An arginine on a loop of the target stood out at this site, because several of the binder's side chains gathered around it. The target was a response regulator from Sphaerotilaceae, and the binder was a nanobody. Every structure and outcome here was computed, and nothing was measured.

The target: MNTTDAALPVLVVGADRATAELLREWLADSGCAVEEDPSRGSGPGRYALIVVDVPYPRQGKTEPLQRMAHEYPGTPVIALSPTFHPSVEPSGEAARALGVHAVLPKPLHRGTLVAAAHRLLQLPPPPP

The starting nanobody, numbered sequentially rather than by an antibody scheme: DVQLVESGGGLVQPGGSLRLSCAYSGSISNIHFMDWYRQAPGKERELVAGIRIAGIGYADSTNYADSVKGRFTISRDSAKNTVYLQMNSLKPEDTAVYYCNALKGLIGRALEYWGQGTQVTVSS

Backbone model:
Amino acid sequence: MNTTDAALPVLVVGADRATAELLREWLADSGCAVEEDPSRGSGPGRYALIVVDVPYPRQGKTEPLQRMAHEYPGTPVIALSPTFHPSVEPSGEAARALGVHAVLPKPLHRGTLVAAAHRLLQLPPPPP
Amino acid sequence: DVQLVESGGGLVQPGGSLRLSCAYSGSISNIHFMDWYRQAPGKERELVAGIRIAGIGYADSTNYADSVKGRFTISRDSAKNTVYLQMNSLKPEDTAVYYCNALKGLIGRALEYWGQGTQVTVSS
């Protein structure tokens, strides 16, 4: 009786418009609503997952990752970058080195993004 | 389905304390947030305090509205499937109906659940 439809809130930081629109589309099918601006106002400013687009993480340009860890402690983070190797293990050494829960190379693939999101959101794997 | 039952409301003098309880039951897997909201007469419902429920091996995290920081504490006892709101140093402006809320993730959607509410009245 006291149940309403909702979505899991996901924050996307640092993505260009094309990337943010892809993430919004792909994650909507997983029951997620993407926000790009945590100062939106009416919500509690909390997220089930954070996705950060980081152009040059190996060159020490990781300030957005440190800020997310500080502002949202314990929230899972996926880092995206065109500089990650195409075959990078999402939860491997690169993720640990950056202090994030997963890393994904750009250009993004729907299947790998959705699988990583489902794993970190503790949702069942997406159907093939 | 998830059921939420609040208890512990009542009448208390300014400066007093109350502890609210929210028992949650049913299909409680994949609850990401358990929150307390409140609604005073003629006002919109507002978030008071919340818990982001972490997976096994990770700690829950909490957040509070500025108006209650330092006075209210949210906590969870997972063995009893209960979330608590300890309210100290109560003020007349804390008078409201307090609601327990849960956000659960499902494949392709999420559901938000609400309890029936419990009245808290702070008056001399």

We began with two swaps in the binder, p.Asp35Arg and p.Gly108Leu. Asp35, in CDR1, formed a salt bridge with that target arginine, Arg46, while Gly108, in CDR3, grazed target Ala28 through Gly31. With both in place, the binder was predicted to fall far behind the start. No reliable pose emerged. Facing one arginine with another probably caused repulsion, though the leucine may also have hurt.

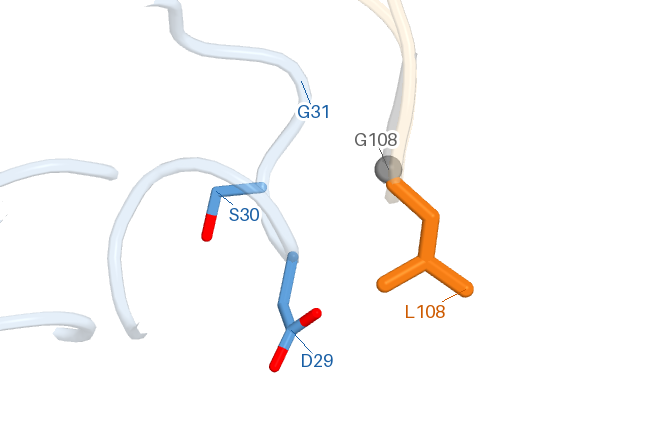
Here is p.Gly108Leu, old residue gray and new orange, beside target Asp29, Ser30 and Gly31 in blue. In every panel, a dashed line is a polar contact in that particular model; a bond that most other predictions lack is treated as absent in the text.

Next came p.Phe33Ile and p.Gly108Ala. Phe33, in CDR1, lay against target Pro9, Arg46, Tyr47 and Ala48. These substitutions sharply reduced predicted affinity and left the pose uncertain. Perhaps isoleucine could not replace a broad ring, or position 108 needed glycine's flexibility.

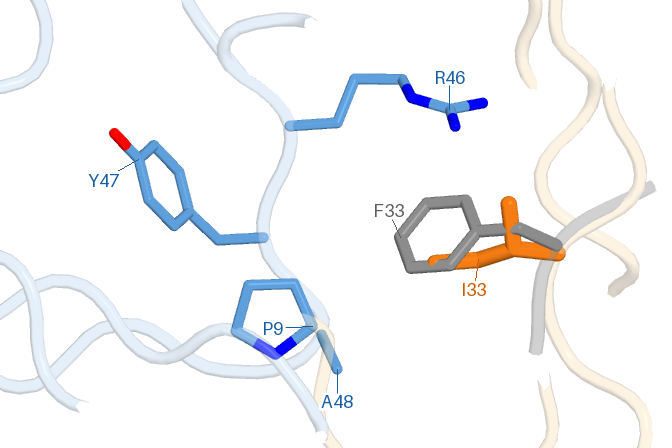
The p.Phe33Ile variant is laid onto the earlier pose, near target Pro9, Arg46, Tyr47 and Ala48.

Step three paired p.His32Phe with p.Ile107Phe. His32, in CDR1, touched target Leu8 and Leu121 and hydrogen-bonded to the latter's backbone, while Ile107, in CDR3, rested on target Pro124. For predicted binding, the pair was essentially inconsequential, so the start remained the running best. Phe32 lost the hydrogen bond but added target Ala48, and Phe107 reached target His118 and Pro125 through Pro127. Gains and losses may have cancelled.

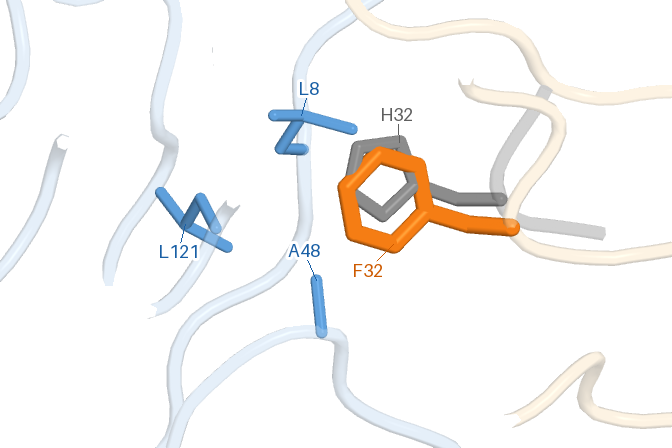
Target Leu8, Ala48 and Leu121 are drawn around p.His32Phe.

Then came p.His32Tyr with p.Arg109Asn, replacing a CDR3 arginine that formed a salt bridge with target Asp5. With these in place, the modelled binder badly underperformed the running best. It had no dependable pose, so the lost charge pair and tyrosine's bulk both remained suspects.

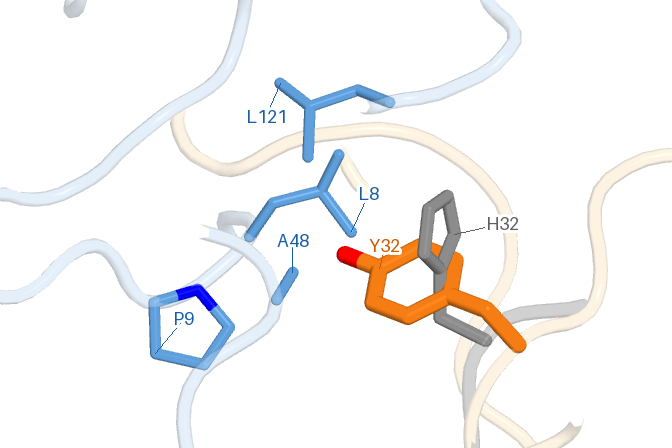
The p.His32Tyr variant is overlaid on the earlier pose, with target Leu8, Pro9, Ala48 and Leu121.

Step five combined p.Ala54His and p.Ala110Val. Ala54, in CDR2, skimmed target Gln122. Ala110, in CDR3, sat against target Ala6 through Leu8, bonding backbone to backbone with Ala6. The substitutions greatly reduced computed affinity, and no convincing complex formed. Branched valine may have crowded that backbone pairing, although its effect was not isolated.

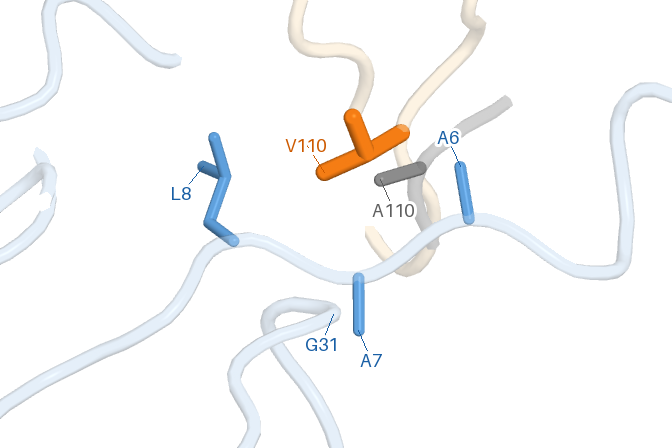
This view shows p.Ala110Val with target Ala6, Ala7, Leu8 and Gly31.

Step six brought p.Arg52Lys and p.Ile107Arg. Arg52, in CDR2, hydrogen-bonded to the backbone of target Gly74, and Ile107 lay on target Pro124. For predicted binding, the pair was beneficial, and it became the running best. Lys52 only brushed the target, while Arg107 touched Pro124 and Pro126 in the target's tail. The contacts did not clearly explain the gain.

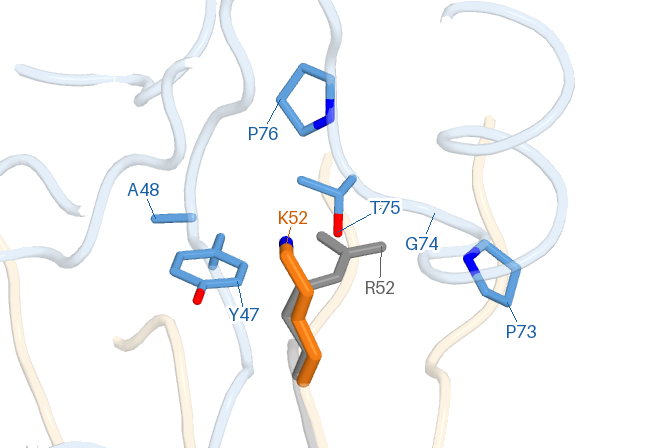
Here p.Arg52Lys appears beside target Tyr47, Ala48 and Pro73 through Pro76.

On that design, p.Arg107Tyr replaced the arginine lying along those prolines. With tyrosine in place, the modelled binder roughly matched the running best, and arginine stayed. The ring met target His118 and Pro125 through Pro127. Aromatic rings often stack well on proline, but here that brought no evident advantage.

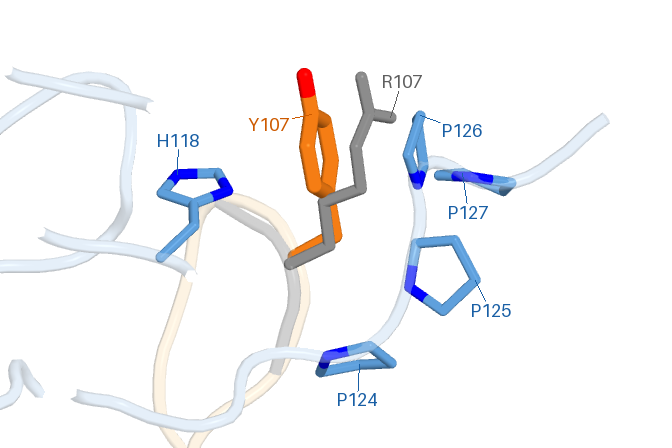
Target His118 and Pro124 through Pro127 accompany p.Arg107Tyr.

Step eight was p.Glu112Ser, in CDR3. Glu112 paired its backbone with target Thr4 and leaned on target Ala6. The substitution enhanced predicted affinity and was carried forward. Serine kept the backbone bond, and the binder's framework Trp114 gained a hydrogen bond to Thr4. A smaller, uncharged side chain probably let the target's N-terminal strand settle more comfortably.

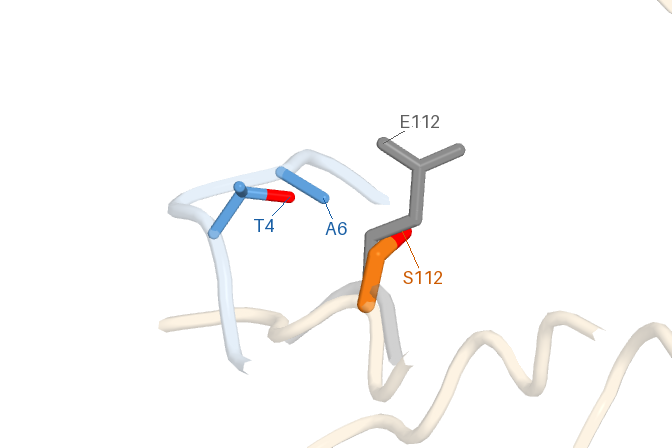
This close-up shows p.Glu112Ser with target Thr4 and Ala6.

Next, p.Asp35Ile changed only the salt-bridge partner of target Arg46. For computed binding, it was very harmful, leaving no trustworthy pose. Isoleucine offers neither charge nor side-chain hydrogen bonds, which suggested that the salt bridge was an anchor.

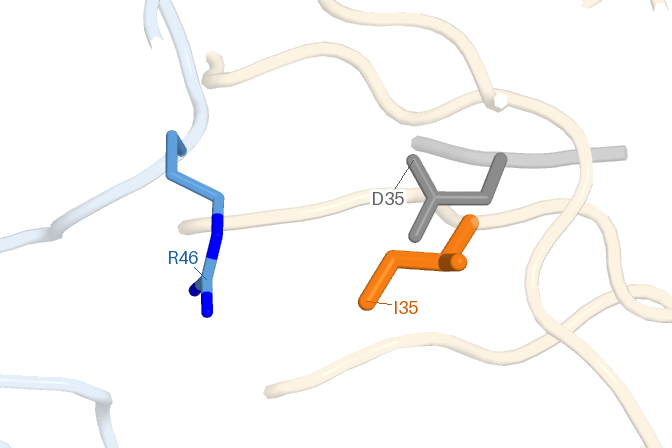
Here p.Asp35Ile is shown with target Arg46.

Step ten joined p.Arg107Tyr to p.Leu111Phe. Arg107 now touched target Pro124 and Pro127, and Leu111, in CDR3, lightly met target Thr4 through Ala6. With both in place, the binder was predicted to underperform the running best. Tyr107 lay along the prolines and Phe111 reached target Thr3 and Asp5, but binder Asn30 lost its hold on target Gln122. Since tyrosine alone had been neutral earlier, phenylalanine was the likelier cause.

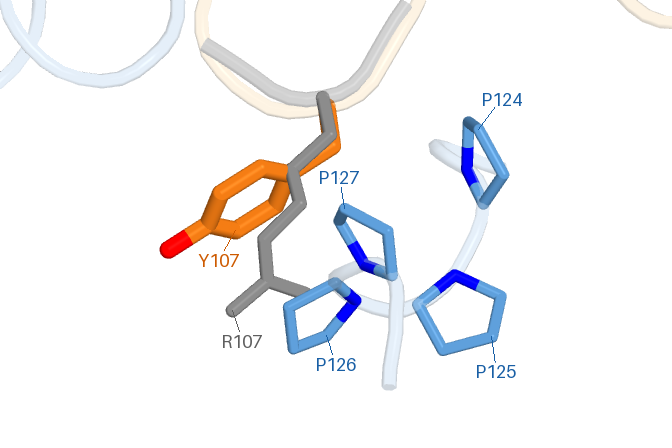
Target Pro124 through Pro127 are drawn beside p.Arg107Tyr.

Then came p.Leu103Met and p.Ala110Gly, both in CDR3. Leu103 pressed on target Ala6 and Leu8, sharing that patch with Ala110. The substitutions strongly reduced predicted affinity. Methionine spread across target Ala6 through Pro9, while glycine kept the backbone bond but lost alanine's packing. Removing that methyl may have loosened the loop, though methionine could have contributed.

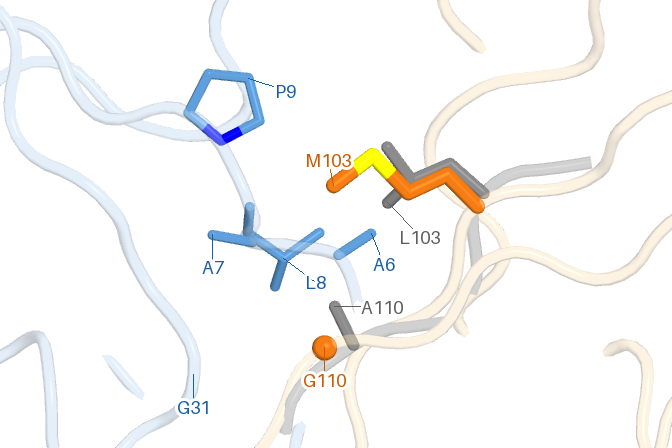
Both p.Ala110Gly and p.Leu103Met appear with target Ala6 through Pro9 and Gly31.

Step twelve combined p.Asp35Leu, again opposite target Arg46, with p.Leu106Pro, at a CDR3 residue that just reached target Ser30 and Leu123. For modelled binding, the pair was severely harmful, and the pose was unresolved. Losing the salt bridge probably sufficed, though proline might also have distorted the loop.

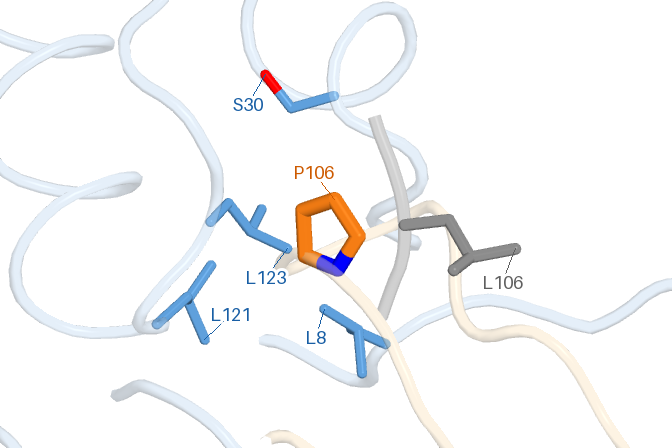
The p.Leu106Pro variant is placed on the earlier pose, near target Leu8, Ser30, Leu121 and Leu123.

Step thirteen brought p.Gly55Met and p.Arg107Leu. Gly55, in CDR2, scarcely met target Gln122, and Arg107 rested on target Pro124 and Pro127. With these in place, the binder was predicted to outbind the running best, and it took over. Leu107 kept the same prolines. Met55 bonded backbone to backbone with target Gly74 and nestled against Gly74, Thr75, Pro76 and His101. That new foothold was a plausible explanation, but neither swap was tested alone.

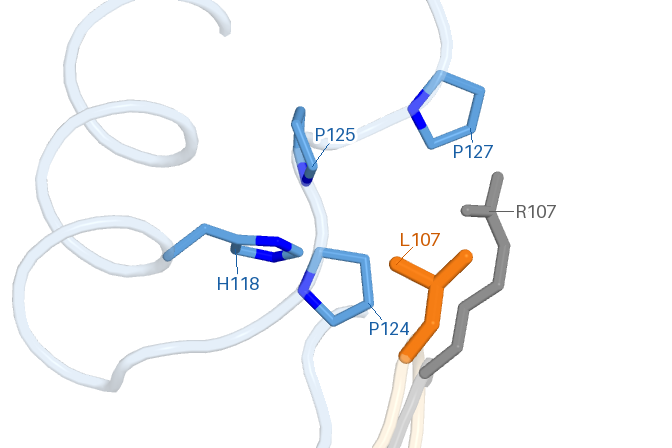
This view shows p.Arg107Leu with target His118, Pro124, Pro125 and Pro127.

Next were p.Leu107Lys, at that proline contact, and p.Tyr113Trp, where the CDR3 tyrosine touched target Thr3. The substitutions reduced expected affinity and were dropped. Trp113 still met Thr3, whereas Lys107 merely grazed target Pro124. Lost packing seemed a likelier reason than charge, since arginine had been tolerated there, though tryptophan's share was unknown.

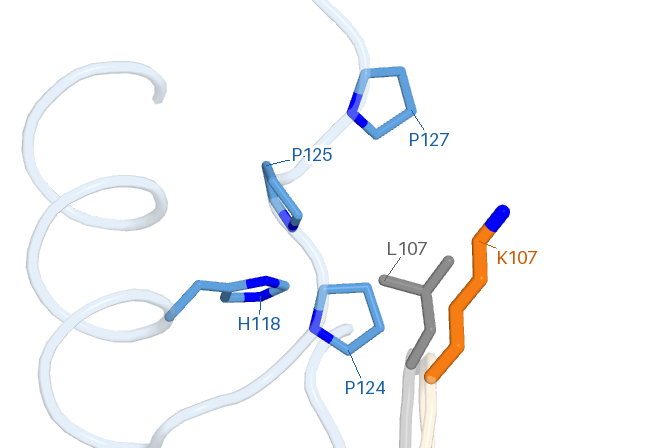
Target His118, Pro124, Pro125 and Pro127 are shown around p.Leu107Lys.

Step fifteen paired p.Phe33Met with p.Ile51Pro. Phe33 still covered target Pro9 and Arg46 through Ala48, while Ile51, in CDR2, hardly reached Arg46. For predicted binding, the pair was very harmful, with no credible pose. The ring may again have been missed, or proline, lacking a backbone hydrogen-bond donor, may have disturbed the fold.

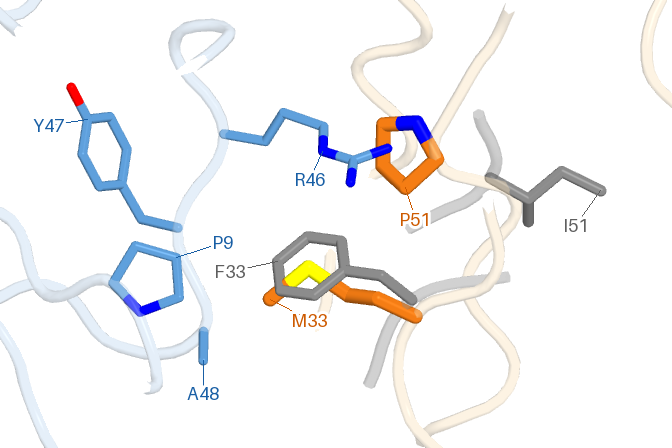
The variant with p.Phe33Met and p.Ile51Pro is laid onto the earlier pose, beside target Pro9 and Arg46 through Ala48.

The best design overall came from step thirteen. It carried p.Arg52Lys, p.Gly55Met, p.Ile107Leu and p.Glu112Ser, and was predicted to bind far better than the start.

Its sequence: DVQLVESGGGLVQPGGSLRLSCAYSGSISNIHFMDWYRQAPGKERELVAGIKIAMIGYADSTNYADSVKGRFTISRDSAKNTVYLQMNSLKPEDTAVYYCNALKGLLGRALSYWGQGTQVTVSS

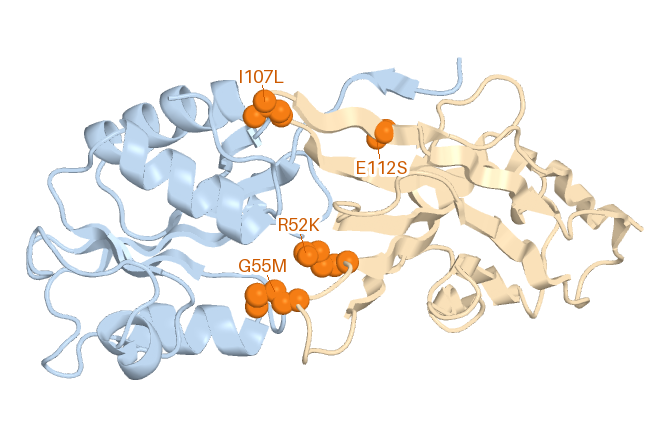
The whole complex shows the target in pale blue, the binder in pale orange and the changed side chains as orange spheres.

So what did this target want? The predictions favored an aspartate at binder position 35 facing target Arg46 and, less certainly, a phenylalanine ring at 33 beside it. Along the target's N-terminal strand, they favored backbone pairing through binder positions 110, 112 and 114, with alanine at 110 and a small, neutral serine at 112. Methionine at 55 against the target's Gly74 loop was favored together with leucine at 107, a position that accepted varied side chains able to lie on the tail's prolines. Above all, the predictions argued against removing Asp35. From paired swaps only, they also cautioned against replacing binder Gly108 or Arg109, resizing Ala110, enlarging Leu111, or putting proline at 51 or 106.